# Minibinder variants against a bacterial EndoU nuclease domain-containing protein

The target is a bacterial EndoU nuclease domain-containing protein from Cyanobacteriota.

Target sequence: MSLIALLQRRVIATPISANLPRRTSDSEFLDDLTNLWFTAHGFDHVFCGEPSDKNIGGLHYVGRYLDLQNRGLAGLLASSTSKAEIEPGAIYTLGVIMLVGDRQVQAPIKGYGYTLNAQDILELATQTYKNNPNSDTITKACLLNVTDDQKTFNTVFVAKNNGIRTFYPDATPDSEKTPKCKG

Starting binder sequence: MSRRDFREYEREIFSILMQNPDFWDSAKNGKRERNALLQFLTAVQAVKKGMSLEEAGEEIKKALS

Predicted structure:
Amino acid sequence: MSLIALLQRRVIATPISANLPRRTSDSEFLDDLTNLWFTAHGFDHVFCGEPSDKNIGGLHYVGRYLDLQNRGLAGLLASSTSKAEIEPGAIYTLGVIMLVGDRQVQAPIKGYGYTLNAQDILELATQTYKNNPNSDTITKACLLNVTDDQKTFNTVFVAKNNGIRTFYPDATPDSEKTPKCKG
Amino acid sequence: MSRRDFREYEREIFSILMQNPDFWDSAKNGKRERNALLQFLTAVQAVKKGMSLEEAGEEIKKALS
């Protein structure tokens, strides 16, 4: 069974929505994933990072942060400290500095799910979009409670422009303003 | 494999992908986003299968061609 077919099975385990139908072709499902992850620039935002003049958009995949740090292109912002949230091994928050060309940009706080690997983020966010699709220009945000490697924490999921905008762990979510995700 | 060892292994696999300029051109180019996703999924599969770094590098290179 191909990775694409296995991913579809794991993501679409129940009767599907019109926004992410069950496909009989790996190519069709890959097309659907591409649309979901790129129409709101979520792939770049979550997995790659979107640095700008004054901040760092996204950069929510710990593997990307660690790769940049190992190459000397990002690291701990000197004025901040790494802090374990909830419990050690669940979520860490830290200030991040990143080198972009000849300039430095920074974010005062980024949170990373220590146990969330690339496959976890991909599967969780895709399944959450299936269960919580947005419509047209309406941005939808909801809180997904995740248990990964026996660690339990909240994540923020955001859909925009009929696609995935962001997905990141948040130890102190604003649950009064942000509803729980379905599913 | 311990969780720390697995995360370092995954980081090493994804480092191969993320140091490749063609992946970045695909990921940020509006015409080749499907290729970037396929390359990313190839790296996910390499991790899942426990490929050696050499095997994973060859598979990611094939997905970039």
């Amino acid at each position: 069974m191909s990775l694409i077919a296995l991913l579809q099975r794991r993501v679409i385990a129940t009767p599907i929505s019109a926004n992410l139908p069950r496909r009989t072709s790996d190519s069709e499902f890959l097309d659907d994933l591409t649309n979901l992850w790129f129409t709101a620039h979520g792939f770049d935002h979550v997995f790659c990072g979107e640095p700008s003049d004054k901040n760092i958009g996204g950069l929510h995949y710990v593997g990307r942060y660690l790769d940049l740090q190992n190459r000397g292109l990002a690291g701990l912002l000197a004025s901040s400290t790494s802090k374990a949230e909830i419990e050690p091994g669940a979520i860490y928050t830290l200030g991040v500095i990143m080198l972009v060309g000849d300039r430095q940009v920074q974010a005062p706080i980024k949170g990373y799910g220590y146990t969330l690997n690339a496959q976890d983020i991909l599967e969780l966010a895709t399944q959450t979009y299936k269960n919580n699709p947005n419509s047209d220009t309406i941005t939808k945000a909801c809180l997904l409670n995740v248990t990964d490697d026996q660690k339990t924490f909240n994540t923020v999921f955001v859909a925009k422009n009929n696609g995935i905008r962001t997905f990141y762990p948040d130890a102190t979510p604003d649950s009064e303003k942000t509803p729980k995700c379905k599913g | 494999m311990s969780r720390r060892d697995f995360r370092e292994y995954e980081r090493e696999i994804f480092s191969i992908l993320m140091q490749n300029p063609d992946f970045w051109d695909s990921a940020k180019n509006g015409k080749r986003e499907r290729n970037a996703l396929l390359q990313f999924l190839t790296a996910v599969q390499a991790v899942k299968k426990g490929m050696s770094l050499e095997e994973a590098g060859e598979e990611i290179k094939k997905a970039l061609s």

All structures here are computed, and every binding outcome is a prediction drawn from them rather than a measurement.

## Glutamate 33 to valine

The predicted effect of this binder mutation is strongly unfavorable. In helix 3, Glu33 rests against target Phe38. Val33 keeps that contact and adds target Thr34, while binder Gln45 leaves target Leu3. These small changes do not explain so large a drop, though valine's low helix propensity may contribute. The starting design remains the template.

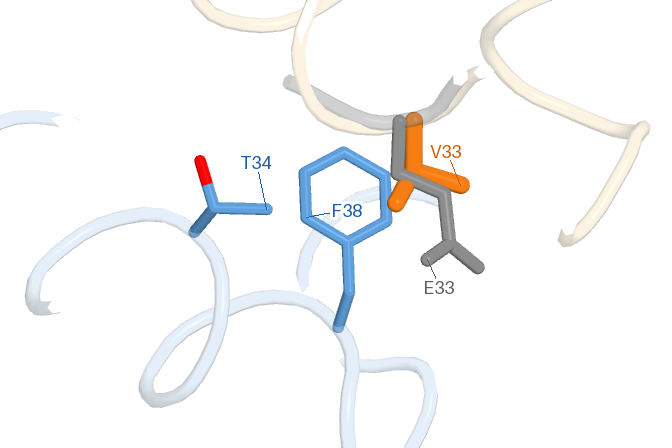
Glutamate 33 to valine beside target Thr34 and Phe38, with the old side chain gray, the new one orange and target residues blue. In every panel, a dashed line is a polar contact in that particular model; the text counts only contacts that most of the models share.

## Arginine 11 to lysine, leucine 37 to phenylalanine, leucine 38 to methionine, phenylalanine 40 to lysine

Set against the template, this variant is a much weaker predicted binder and is dropped. It has no reliable modelled placement, so its contacts are unknown. In the template, binder Leu37, Leu38 and Phe40 of helix 3 cover a hydrophobic target patch including Leu30, Leu33, Phe43 and Phe47. A charged Lys40 would plausibly suit it poorly, but no mutation is isolated.

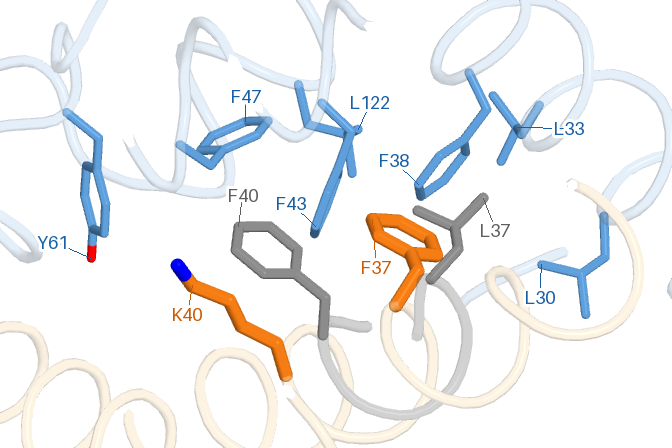
Leucine 37 to phenylalanine and phenylalanine 40 to lysine, laid onto the earlier pose near target Leu30, Phe43 and Phe47.

## Arginine 11 to histidine, phenylalanine 14 to tryptophan, arginine 34 to methionine, phenylalanine 40 to valine

The computed call is far worse, and the template stands. Binder Arg34 hydrogen-bonds to target Ser27 and forms a salt bridge with target Asp31. Met34 can do neither and lies among hydrophobic residues in a shifted pose. Val40 loses the hold on target Phe43, Phe47 and Ala118. In helix 1, His11 retains only target Leu66, and Trp14 trades target Tyr61 and Ala118 for Asp67. Any of these losses could matter.

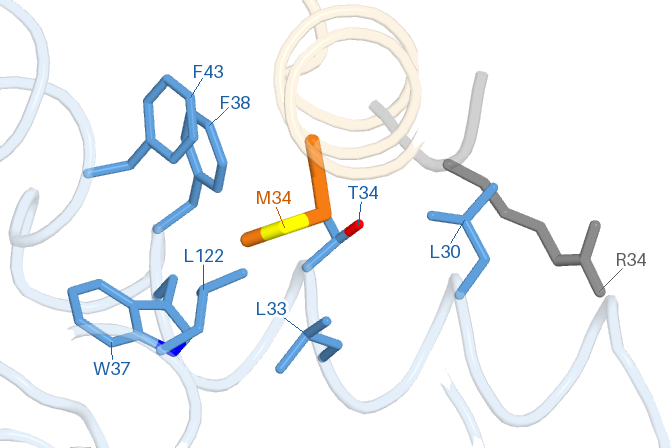
Arginine 34 to methionine near target Leu33, Trp37 and Phe38, with the old binder laid onto the new pose.

## Glutamate 10 to lysine, phenylalanine 14 to leucine

In the modelling, this pair appears to compromise binding severely and is set aside. Binder Glu10 accepts hydrogen bonds from target Tyr61 and the Ala118 backbone. Lysine's side chain cannot accept them, and it reaches target Val62 and the Tyr114 backbone instead. Leu14 also leaves Tyr61 and Ala118, moving toward target Gly63, Arg64 and Asp67. Helix 1 has probably lost an anchor.

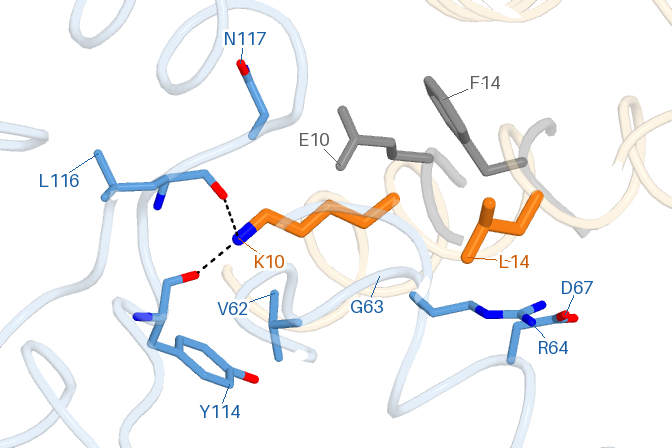
Glutamate 10 to lysine and phenylalanine 14 to leucine near target Val62, Arg64, Asp67 and Tyr114.

## Serine 15 to arginine

The predicted effect is favorable, and this variant becomes the template. Ser15, in helix 1, hydrogen-bonds to target Asp67, whereas Arg15 only grazes target Asp67 and Arg71. Elsewhere, binder Phe6 gains target Thr115 and Leu116, while some other packing is lost. A positive charge near Asp67 may help, but the contacts give no clear explanation.

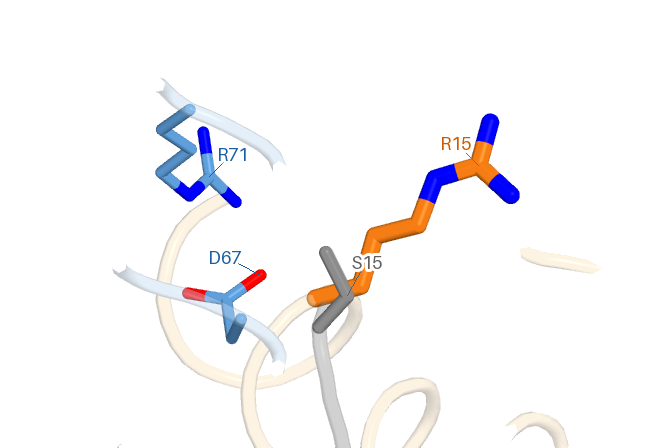
Serine 15 to arginine beside target Asp67 and Arg71.

## Phenylalanine 14 to methionine, methionine 18 to tyrosine, glutamate 33 to arginine, valine 44 to isoleucine

Compared with the Arg15 template, this variant is a stronger predicted binder, and all its mutations carry forward. The pose shifts. Met18 touches target Arg71, but Tyr18 lies against target Tyr61, Arg64 and Asp67 and hydrogen-bonds to the Phe47 backbone. It takes over much of the surface that Phe14 covers in the Arg15 design, while flexible Met14 settles on target Tyr61 and Ala118.

In helix 3, Ile44 meets target Ala118 and Gln119 where Val44 met Leu3, and Arg33 stays on target Phe38. Binder Arg7 also gains a salt bridge to target Asp149. The gain belongs to the set as a whole.

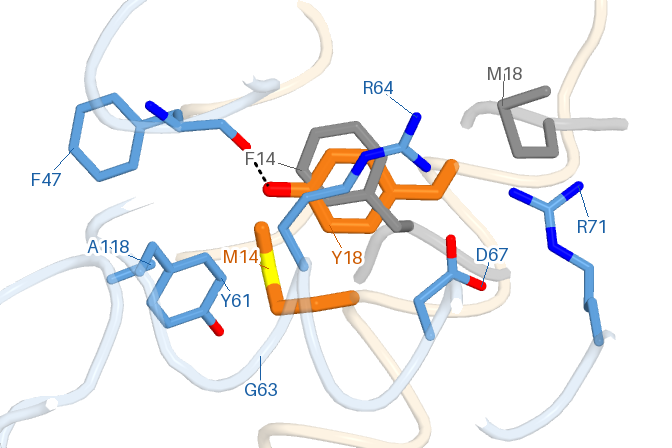
Phenylalanine 14 to methionine and methionine 18 to tyrosine among target Phe47, Tyr61, Arg64, Asp67 and Ala118.

## Glutamine 45 to arginine, lysine 48 to arginine

The computed call is no real difference, so the template is unchanged. Late in helix 3, Arg45 rests on target Leu3 just as Gln45 does. Arg48 turns a glancing contact with target Gln119 into a hydrogen bond, which may be too exposed to water to add much.

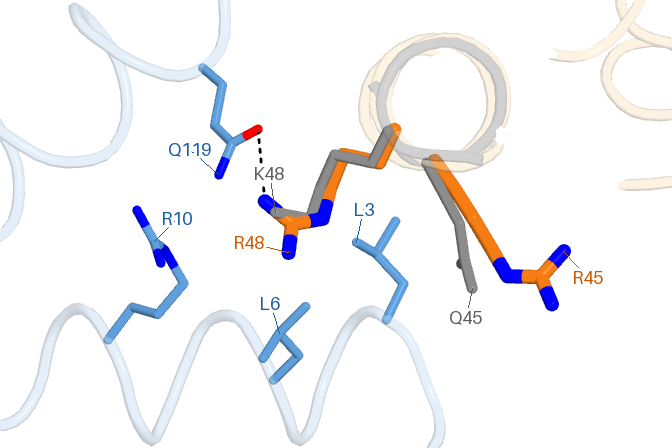
Glutamine 45 to arginine and lysine 48 to arginine near target Leu3, Leu6 and Gln119.

## Arginine 15 to glutamine, tyrosine 18 to glutamate, glutamine 19 to asparagine, arginine 33 to isoleucine

As modelled, these mutations appear to weaken binding greatly, and none is kept. The pose moves, and the shorter Gln15 and Asn19 no longer hold target Asp67, Asn70 and Arg71. Glu18 forms a salt bridge with target Arg64, but gives up the ring packing and sits near the like charge of target Asp67. Ile33 touches target Thr34 and Phe38, echoing Val33. Charge repulsion and lost packing are both plausible causes.

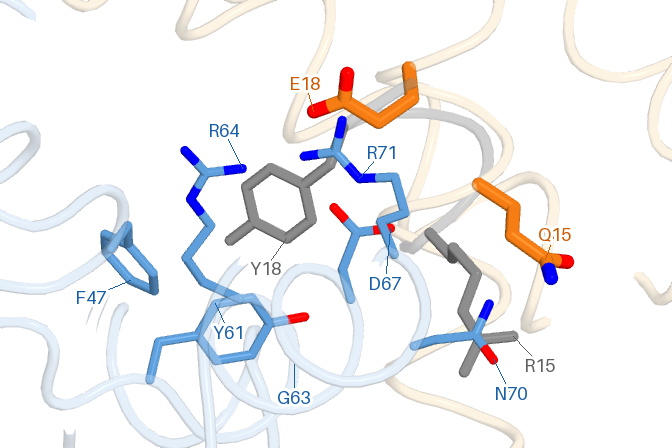
Tyrosine 18 to glutamate and arginine 15 to glutamine near target Arg64, Asp67, Asn70 and Arg71.

## Phenylalanine 6 to arginine, phenylalanine 23 to tyrosine, arginine 34 to isoleucine, isoleucine 44 to valine

The predicted effect is strongly unfavorable, and the template holds. Like Met34, Ile34 gives up the polar bonds to target Ser27 and Asp31 and meets hydrophobic residues in a displaced pose. Tyr23, in helix 2, loses phenylalanine's contacts with target Phe43 and Cys48. Neither Arg6 nor Val44 engages the target steadily. The repeated shift suggests that binder Arg34 helps set the orientation, although it is never changed alone.

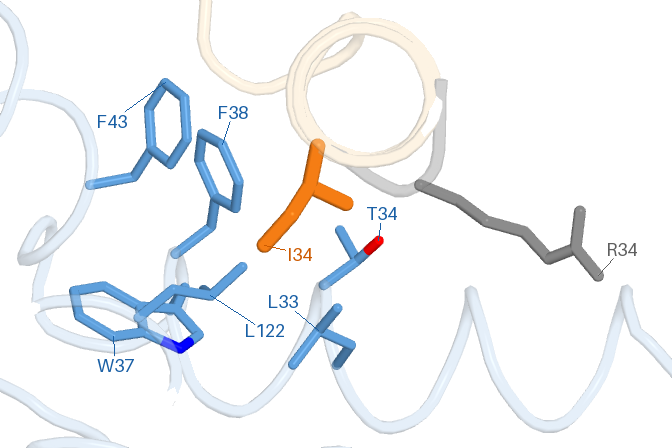
Arginine 34 to isoleucine near target Leu33, Trp37, Phe38 and Phe43, with the old binder laid onto the new pose.

## Glutamate 10 to valine, arginine 11 to leucine, glutamine 19 to tyrosine, isoleucine 44 to threonine

Relative to the template, this variant is a far weaker predicted binder and is discarded. Its placement is too uncertain to read contacts from. Val10 and Leu11 lack the polar groups with which Glu10 bonds to target Tyr61 and Ala118, and Arg11 to target Tyr114. That is a possible cause, though the other mutations may contribute.

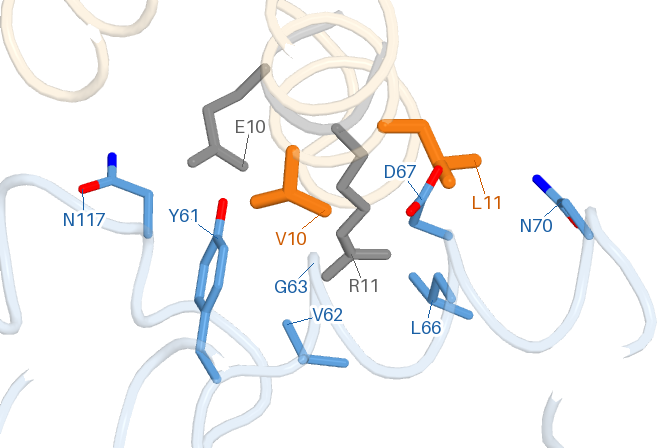
Glutamate 10 to valine and arginine 11 to leucine near target Tyr61, Leu66 and Asn117.

## Arginine 3 to asparagine, methionine 14 to isoleucine, phenylalanine 40 to valine, lysine 48 to glutamine

The computed call is much worse, leaving the template in place. Asn3, early in helix 1, replaces the salt bridge to target Asp149 with a hydrogen bond. Ile14 keeps target Tyr61 but loses Ala118, and Val40 keeps target Phe43 but loses Phe47 and Ala118. Gln48 adds a hydrogen bond to target Gln119. The shorter side chains at 14 and 40 probably leave the hydrophobic center underfilled.

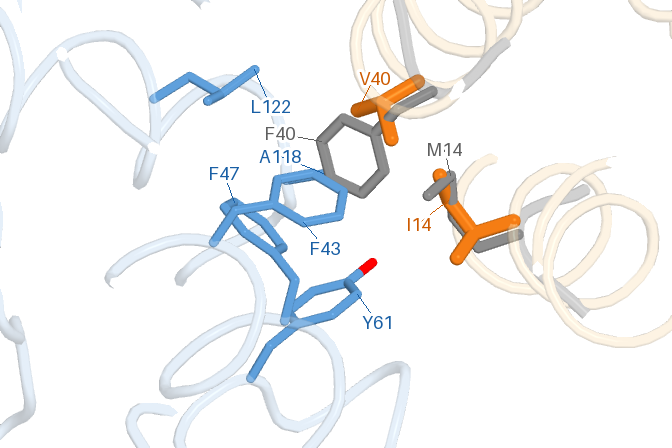
Phenylalanine 40 to valine and methionine 14 to isoleucine beside target Phe43, Phe47, Tyr61 and Ala118.

## Arginine 11 to glutamate, tyrosine 18 to phenylalanine, glutamine 19 to serine, arginine 33 to glutamine

By prediction, this set appears to compromise binding and is not adopted. Glu11 stays on target Leu66 but exchanges the hydrogen bonds to Tyr114 for one to Asn70. Phe18 preserves the ring packing without the bond to the target Phe47 backbone. Ser19 hydrogen-bonds to target Arg71 where Gln19 packed, and Gln33 remains on target Phe38. The contacts single out no cause.

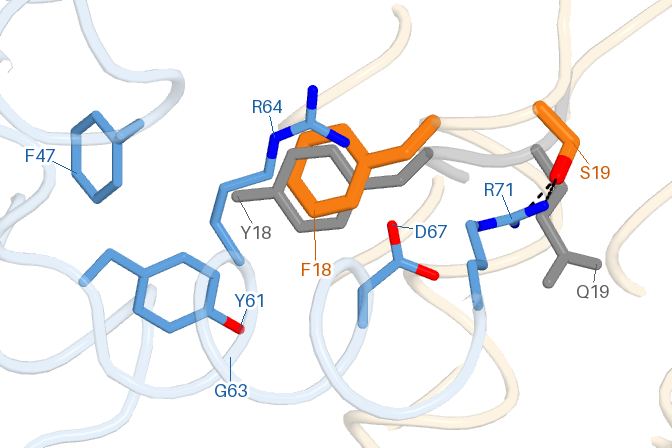
Tyrosine 18 to phenylalanine and glutamine 19 to serine near target Phe47, Tyr61, Arg64 and Arg71.

## Arginine 11 to glutamate, tyrosine 18 to phenylalanine, isoleucine 44 to valine, lysine 48 to arginine

The predicted effect is neutral, and the template is retained. Glu11 again loses target Tyr114, and Phe18 again packs without its hydrogen bond. Val44 touches target Leu3 and Gln119, while Arg48 reaches target Leu6 and the Met1 backbone. Binder Arg3 switches its salt bridge from target Asp149 to Asp120.

Unless these new contacts compensate, the hydrogen bonds at 11 and 18 seem dispensable. That points tentatively to Ser19 or Gln33 in the preceding variant's decline.

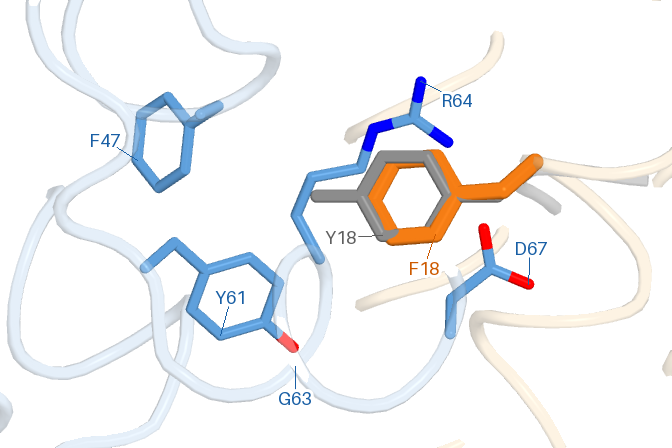
Tyrosine 18 to phenylalanine beside target Phe47, Tyr61, Arg64 and Asp67.

## Arginine 3 to leucine, glutamate 10 to aspartate

Against the template, this variant is a much weaker predicted binder and goes no further. Leu3 abandons target Asp149 for Tyr65, Tyr92 and Leu94. Asp10 keeps the hydrogen bonds to target Tyr61 and Ala118, but the pose shifts and binder Arg11 leaves target Tyr114. The shorter acid may pull helix 1 out of position, or the missing salt bridge may release it.

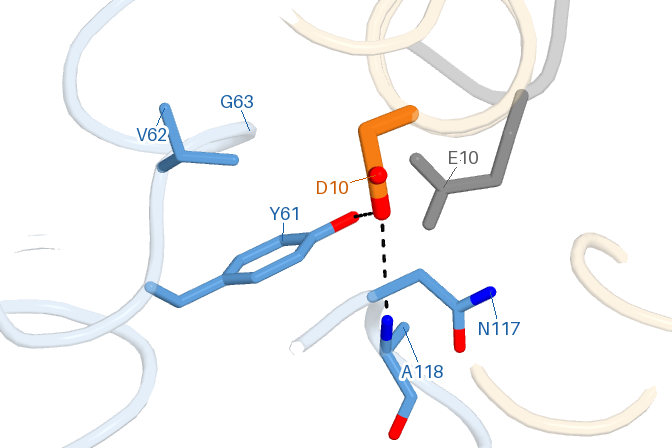
Glutamate 10 to aspartate near target Tyr61, Asn117 and Ala118.

## Lysine 48 to arginine

The computed call is no difference, and the template keeps Lys48. Arg48 again converts a light touch on target Gln119 into a hydrogen bond. Tested alone, it shows that an extra polar bond at this end of helix 3 need not improve predicted binding.

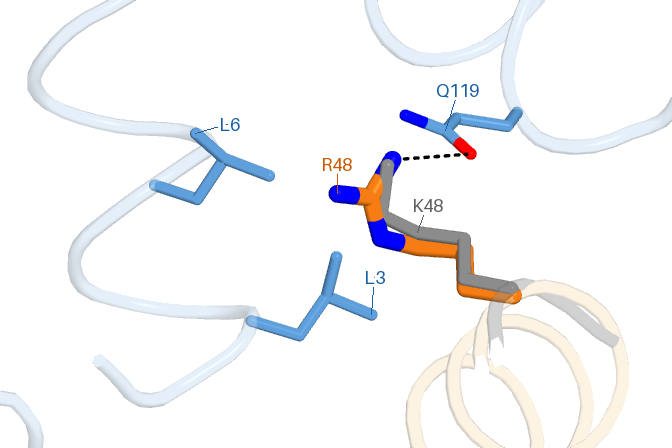
Lysine 48 to arginine near target Leu3, Leu6 and Gln119.

## Arginine 4 to glutamate, alanine 27 to leucine

In the modelling, this pair appears to boost binding, and both mutations are kept. Neither old residue holds a steady target contact in the template. Glu4, in helix 1, packs against and hydrogen-bonds to target Tyr114, while binder Arg11 retains only its backbone bond to that residue. Leu27 reaches from helix 2 to target Phe38 and Phe43, plausibly extending the hydrophobic cover. Either mutation or both may account for the gain.

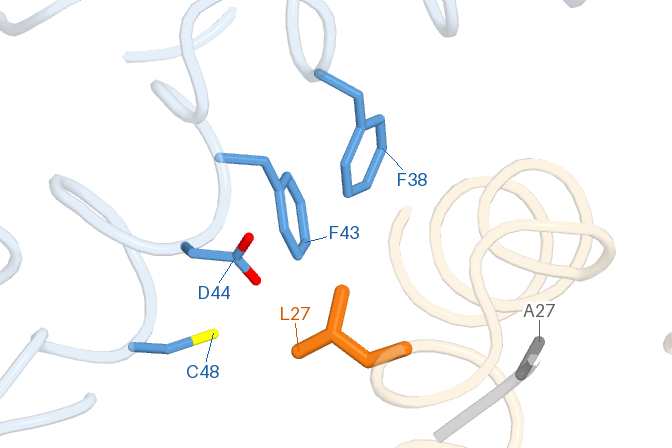
Alanine 27 to leucine near target Phe38 and Phe43, with the old binder laid onto the new pose.

## The resulting design

The best design carries Glu4, Met14, Arg15, Tyr18, Leu27, Arg33 and Ile44. It is predicted to bind far better than the start, with a confidently modelled interface.

Final binder sequence: MSREDFREYEREIMRILYQNPDFWDSLKNGKRRRNALLQFLTAIQAVKKGMSLEEAGEEIKKALS

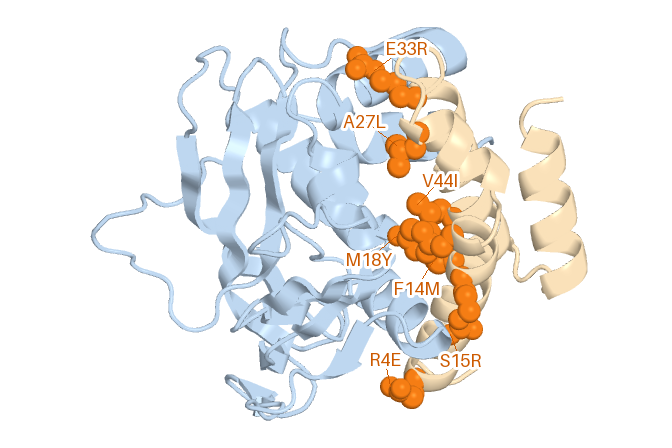
The final complex, with the target pale blue, the binder pale orange and side chains that differ from the start as orange spheres.

## What this target wants from a binder

The predictions favor hydrophobic cover over target Leu30, Phe38, Phe43, Phe47 and Ala118, supplied by binder Phe23, Leu27, Leu37, Leu38 and Phe40. Beside target Tyr61, they favor Met14 paired with an aromatic ring at binder position 18, where the hydroxyl seems optional.

Polar anchors surround this center. Binder Glu10 bonds to target Tyr61 and Ala118, Arg34 to target Ser27 and Asp31, and Glu4 to target Tyr114. Binder Arg3 and Arg7 pair with target Asp149. Arginine at 15, near target Asp67, is the only gain traced to a single mutation. Binder positions 11, 44, 45 and 48 tolerate some substitutions.

The predictions disfavor valine at binder position 33. With less certainty, because the mutations come in groups, they disfavor a small or charged residue at 40, an acid at 18, a hydrophobic residue at 34, and replacing Arg3, Glu10 or Gln19.